# A three-helix minibinder on a Clostridiaceae helix-turn-helix protein

The surface this binder covers is mostly helical, with a few loop residues alongside. It presents a tyrosine, a phenylalanine and two leucines among lysines, glutamates and other polar side chains. It belongs to the Helicase Helix-turn-helix domain-containing protein from Clostridiaceae, and the sequence used may be just one domain. Every structure and binding effect described here is computed, not measured.

Target sequence: MKLSTLSWQNLGDKDEHLITYLLYKEGKDVGLIAKIRRLNVEEVNRHLIRAKWEILSAGKEEKTLLERMIELDKSERKDILTAMPNNEKKELAREIYKKYFEIKHSEDKMLIIWLIGELRLKELLKLIHGDMDHPHGNVRRLACSAIGKIGDESSLDYLHKALADTKPQVRQYAAKALGNLGSKKTIQRIQNLLYNPDERDYVRRAFEEAIVKIEKKYTTG

Starting binder, 66 residues: MLTKEEKDLIAAKKFSKAFHALVDEGKFAEASELFYKYNKSQGKTDEQIKNYDDGMVAFAKALQAQ

Substitutions are always in the binder. Each variant is built on, and compared with, the reference, meaning the best design so far.

## Around the rim of the interface

The first variant is K14E + G55A. Binder K14 has no stable target contact, while G55, in helix 3, grazes target E123, L124, K126 and L127. With this pair, the binder likely ranks below the reference. It has no reliable pose, so there are no new contacts to read, and we cannot separate the charge reversal from the added methyl group.

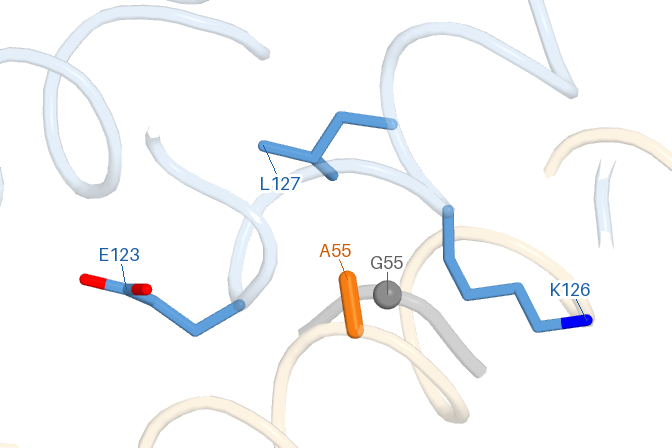
G55A near target E123, K126 and L127, with the old side chain gray, the new one orange and target residues blue. In every panel, a dashed line is a polar contact in that particular model; the discussion ignores those that don't recur across predictions.

In V23L + N51Q, the binder's valine brushes target Y97, and its asparagine rests against target H129 and hydrogen-bonds to Y158. Predicted binding moves downward, and the pose is uncertain. Both substitutions add just one carbon, but that could crowd the tyrosine or push the amide past its partner.

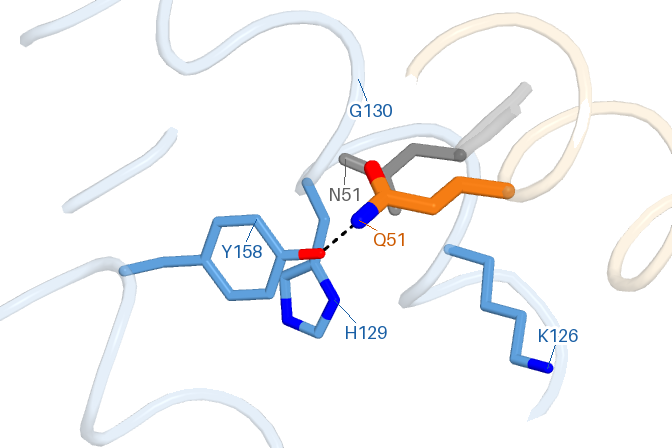
N51Q with target K126, H129, G130 and Y158.

A12I + D54W enlarges an alanine that skims target F101, E102 and K104, and an aspartate lying against target K126. This binder is likely looser than the reference. No dependable pose emerges. Isoleucine may not fit, and tryptophan gives up a negative charge beside a lysine.

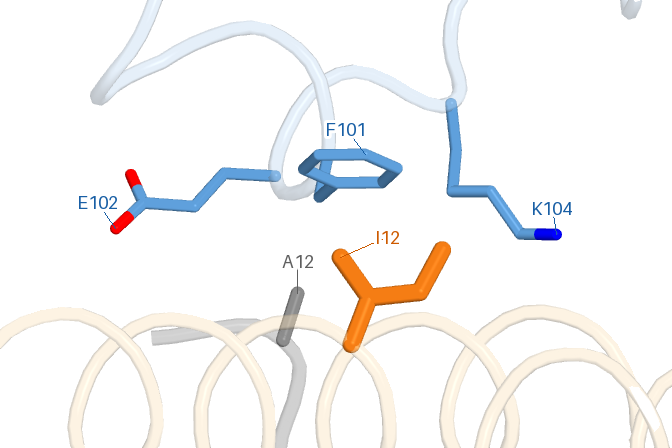
A12I with target F101, E102 and K104.

Next comes F35N + Q66L. Binder F35, in helix 2, sits against target F101, and the terminal Q66 lightly meets target K90 and R94. Put simply, the pair is predicted to make the binder stick less tightly. Its placement is unresolved, but a small polar amide is plausibly a poor cover for the target's phenyl ring.

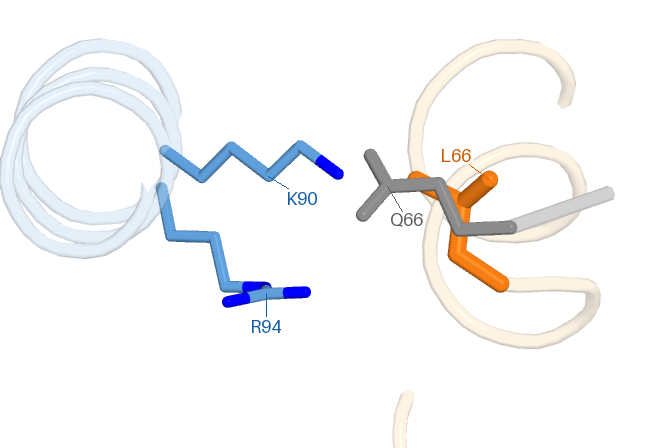
Q66L with target K90 and R94.

E6D + D54P shortens a glutamate with no lasting target contact and replaces the aspartate beside target K126. The variant likely ranks beneath the reference, without a trustworthy pose. Proline lacks the backbone NH a helix needs, and like tryptophan it removes the charge at position 54, which may matter in both cases.

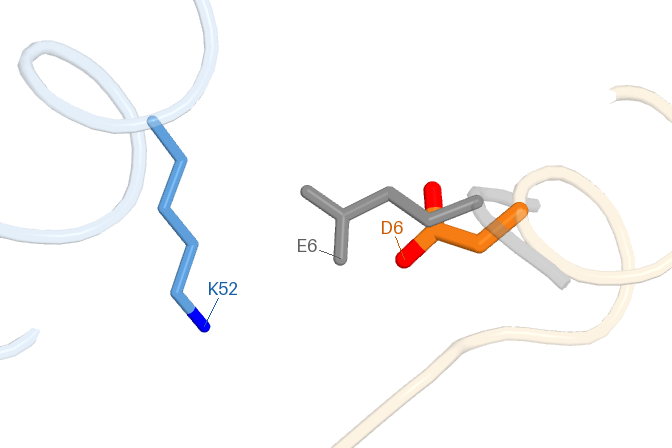
E6D with target K52, the variant laid onto the reference pose.

In M1A + H20V, the binder's first residue has no steady partner, whereas H20 lies against target Y97 and K98. The predicted direction is downward, and the complex is poorly defined. Valine has neither the reach nor the polar ring of histidine, making it the likelier cause.

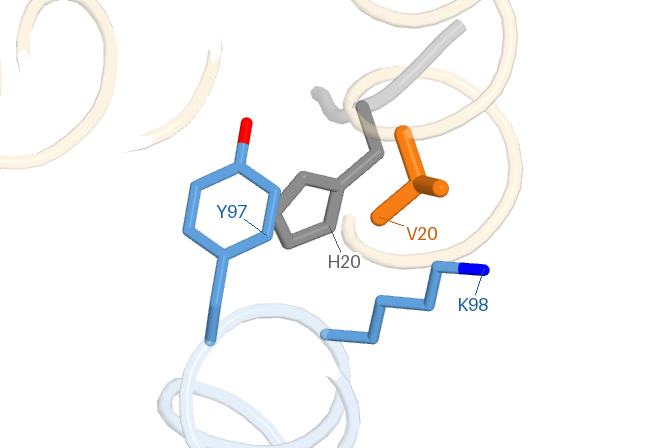
H20V with target Y97 and K98.

## The patch around target Y97, F101 and L127

F35M + G55A changes the phenylalanine against target F101 and the glycine that skirts target L127 and its neighbours. The binder is likely far tighter than the reference, and this variant becomes the new reference. M35 keeps the F101 contact, and A55 now nestles against L127. Binder N51 trades target H129 for K126, D54 forms a salt bridge with K126, and Y52 loses its contacts with target D131.

Alanine favours a helix more than glycine does and may fill a small gap, while flexible methionine may adapt well to the target's ring. Neither gets sole credit: G55A also appeared beside K14E, with the opposite outcome.

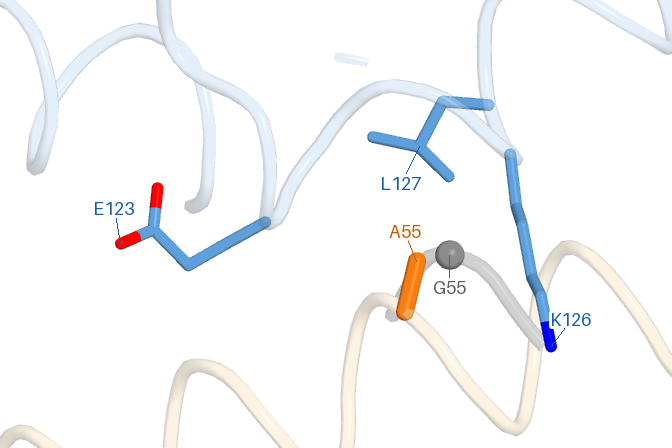
G55A with target E123, K126 and L127.

In Q42E + F59Y, binder Q42 hydrogen-bonds to target K104, and F59 sits among target A93, R94, Y97, E123 and L124. Put simply, the binder is expected to stick far less tightly. No convincing pose is found. An acid should suit a lysine, so suspicion falls on the hydroxyl added to a closely surrounded ring.

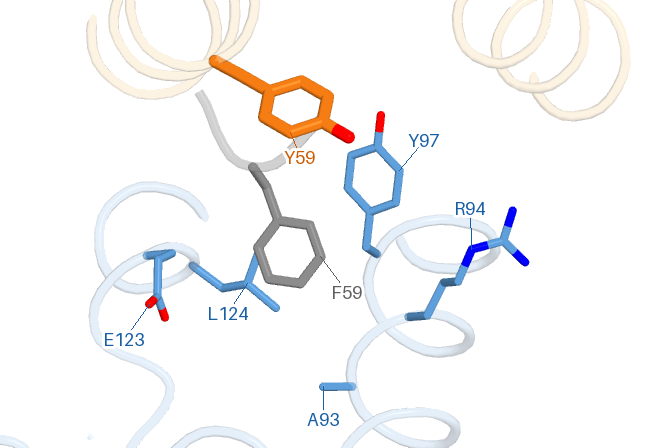
F59Y with target A93, R94, Y97, E123 and L124, the variant laid onto the reference pose.

H20R + A60D replaces a histidine that lies against target Y97 and K98, hydrogen-bonding to Y97 and the K98 backbone, and an alanine just touching Y97. The variant likely ranks far below the reference, with no settled pose. Arginine, like valine, may fail to reproduce the histidine's fit, and aspartate brings a charge close to an aromatic surface.

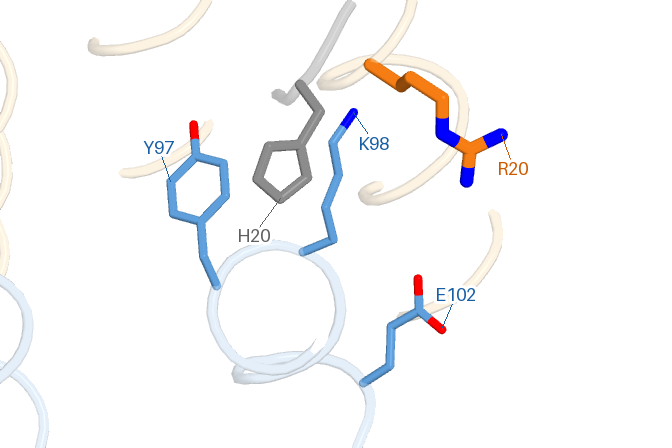
H20R with target Y97, K98 and E102, the variant laid onto the reference pose.

For F15W + L63A, the original binder residues rest on target F101 and R94, respectively. Predicted binding falls steeply, and the binder cannot be placed reliably. Tryptophan may overfill one site, while alanine may leave the other uncovered.

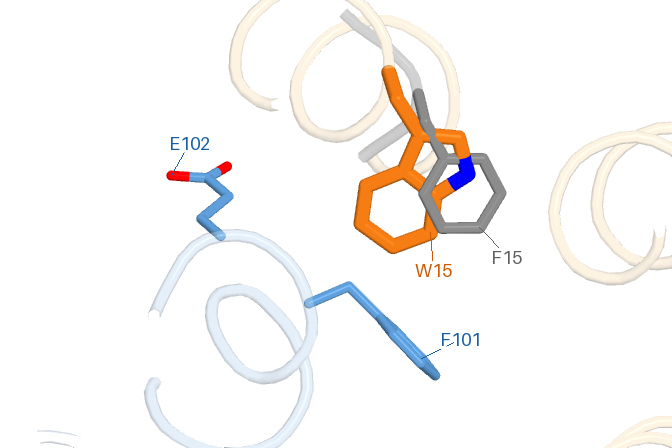
F15W with target F101 and E102, the variant laid onto the reference pose.

N39D + M56Y alters an asparagine at the edge of target F101 and a methionine spanning target Y97, F101 and L127. The result is likely much looser than the reference, and its pose is undetermined. A rigid tyrosine may not fit where methionine can bend, and aspartate would put charge near a hydrophobic patch.

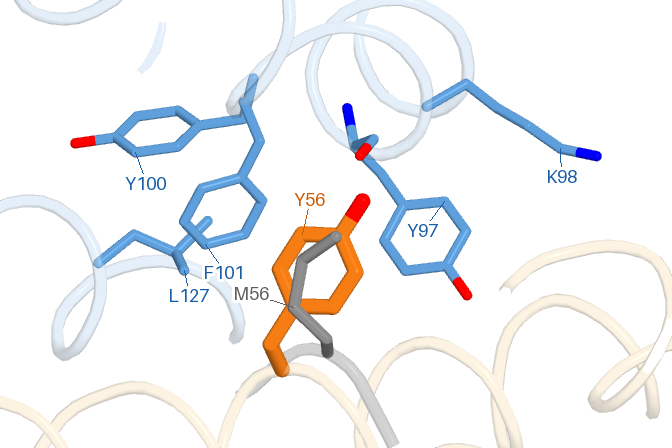
M56Y with target Y97, K98, Y100, F101 and L127, the variant laid onto the reference pose.

## The target's lysines and the binder residues nearby

Both positions in D8Y + Q42E face target K104: D8 only glances off it, and Q42 hydrogen-bonds to it. The pair is predicted to make the binder stick more tightly, and it is carried forward. Y8 lies against the lysine and E42 forms a salt bridge with it. Binder L9 also gains contact with K104, and Q48 with target G130. Lysine has a greasy stem and a charged tip, and this arrangement appears to serve both.

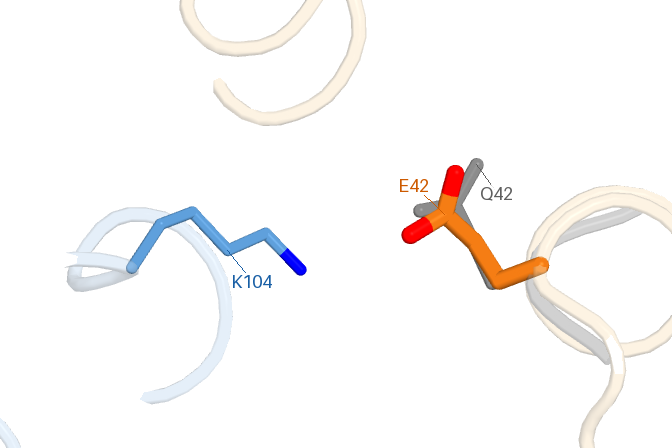
Q42E with target K104.

In Y52M + A55E, the tyrosine covers target F101, L127, G130 and D131, hydrogen-bonding to D131 and the G130 backbone in this reference. The alanine fits against target L124, K126 and L127. The variant likely ranks far lower and has no credible pose. Methionine cannot supply the tyrosine's hydroxyl, and glutamate probably forces bulk and charge into a small space between leucines.

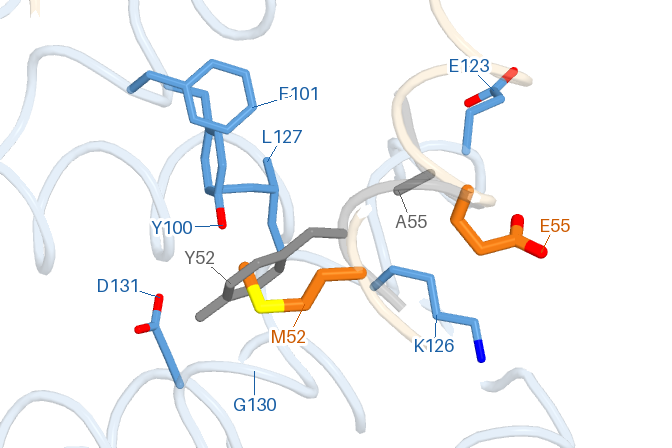
Y52M + A55E with target Y100, F101, E123, K126, L127, G130 and D131.

D24E + N39L lengthens an aspartate that forms a salt bridge with target K98 and replaces the asparagine bordering target F101. The computed direction is sharply downward. With no reliable pose, contacts cannot explain the drop, although D24E is chemically the milder change.

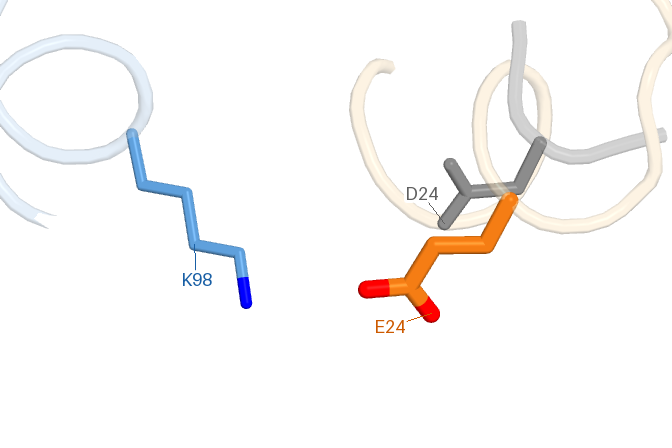
D24E with target K98.

D24E + V57I pairs the same change beside target K98 with one at a valine that has no regular target contact. This binder is likely tighter and takes over as the reference. E24 keeps the salt bridge, and I57 still has no steady target partner. Binder L63 gains contact with target Y97, while H20 loses a hydrogen bond to the Y97 backbone and E42 loses its bridge to target K104.

These contacts do not clearly explain the gain. They do show that glutamate can be accommodated at position 24, which points to N39L as the previous variant's problem.

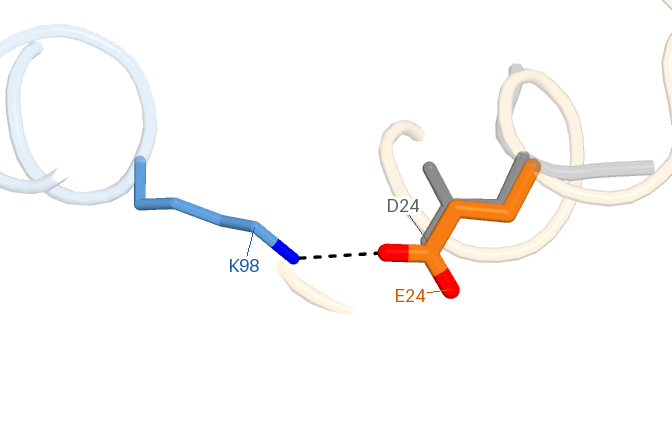
D24E with target K98, the old binder laid onto the new pose.

## The end of helix 3, near target A93 and E123

In K7Q + A62M, neither original residue holds a steady target contact in the current reference. The pair is expected to make the binder stick more tightly, and both substitutions are kept. Q7 remains without a partner, but M62 reaches target E123. The longer side chain plausibly covers the glutamate's nonpolar stem, though removing the charge at position 7 could also contribute.

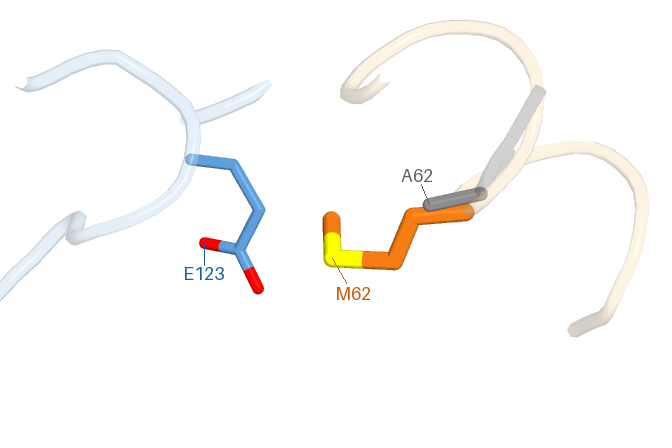
A62M with target E123.

V23A + F59Y trims the valine that brushes target Y97 and changes the phenylalanine now enclosed by target A93, Y97, E123 and L124. The variant likely ranks far below the reference, with an uncertain pose. The trimming may matter, but tyrosine at 59 has now accompanied large predicted losses with different partners.

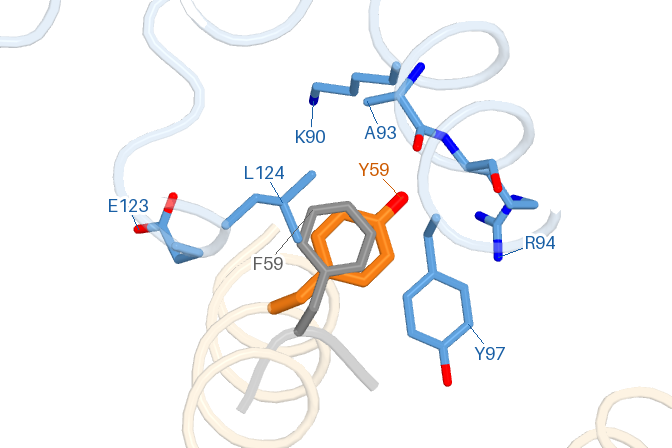
F59Y with target K90, A93, R94, Y97, E123 and L124.

A18E + F59Y combines that same ring substitution with a change at an alanine lacking any stable target contact. Predicted binding again drops sharply. Here there is a pose to inspect: E18 gains no steady partner, and Y59 keeps target Y97, E123 and L124 but loses A93. The hydroxyl may shift the ring or be costly to bury. F59Y is never tested alone, but all the variants containing it support this reading.

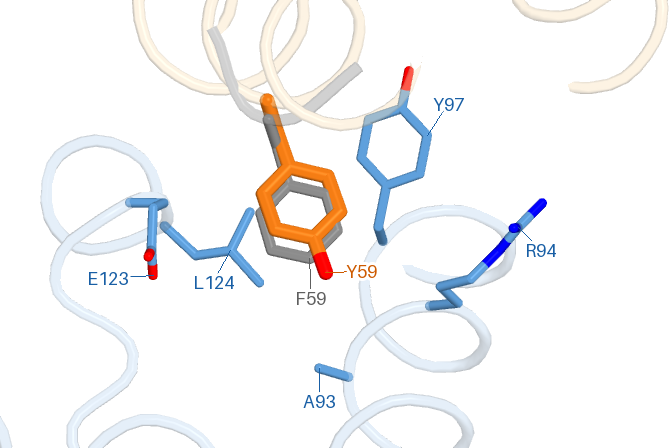
F59Y with target A93, R94, Y97, E123 and L124.

## The whole interface

The best design overall carries K7Q + D8Y + D24E + F35M + Q42E + G55A + V57I + A62M. It is predicted to bind far better than the starting binder, with a confidently modelled interface.

Final binder: MLTKEEQYLIAAKKFSKAFHALVEEGKFAEASELMYKYNKSEGKTDEQIKNYDDAMIAFAKMLQAQ

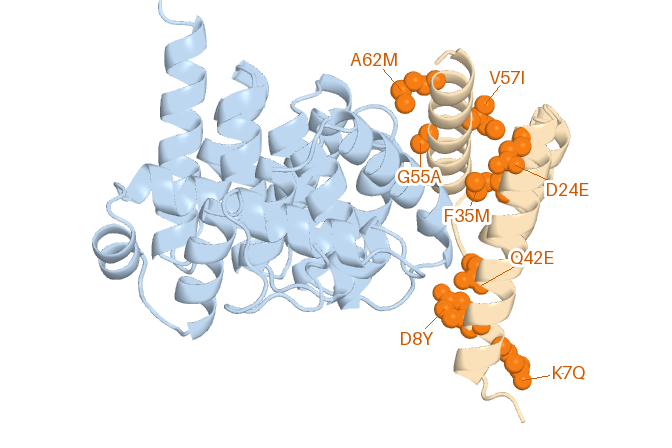
The final complex, with the target pale blue, the binder pale orange and side chains that differ from the start as orange spheres.

The predictions favour a closely fitted, largely hydrophobic centre over target Y97, F101 and L127, supplied by binder F15, M35, Y52 and M56. They favour a small alanine at binder position 55 and a phenylalanine at 59, with M62 and L63 extending coverage to target E123 and R94.

Around that centre, they favour matched polar groups. Binder S16 hydrogen-bonds to target E102 and the K98 backbone, H20 to target Y97 and the K98 backbone, and N51 to target Y158. Acids at binder positions 24 and 54 pair with target K98 and K126. Target K104 is covered by binder Y8 and L9 and hydrogen-bonds to Y38, while its bridge to E42 does not persist.

Because substitutions come in pairs, the cautions are inferences, and the best supported is to avoid tyrosine at binder position 59. The predictions also discourage larger rings at 15 and 56, charge at 55 or 60, proline in helix 3, and replacing H20, N39 or D54 with the residues tried here.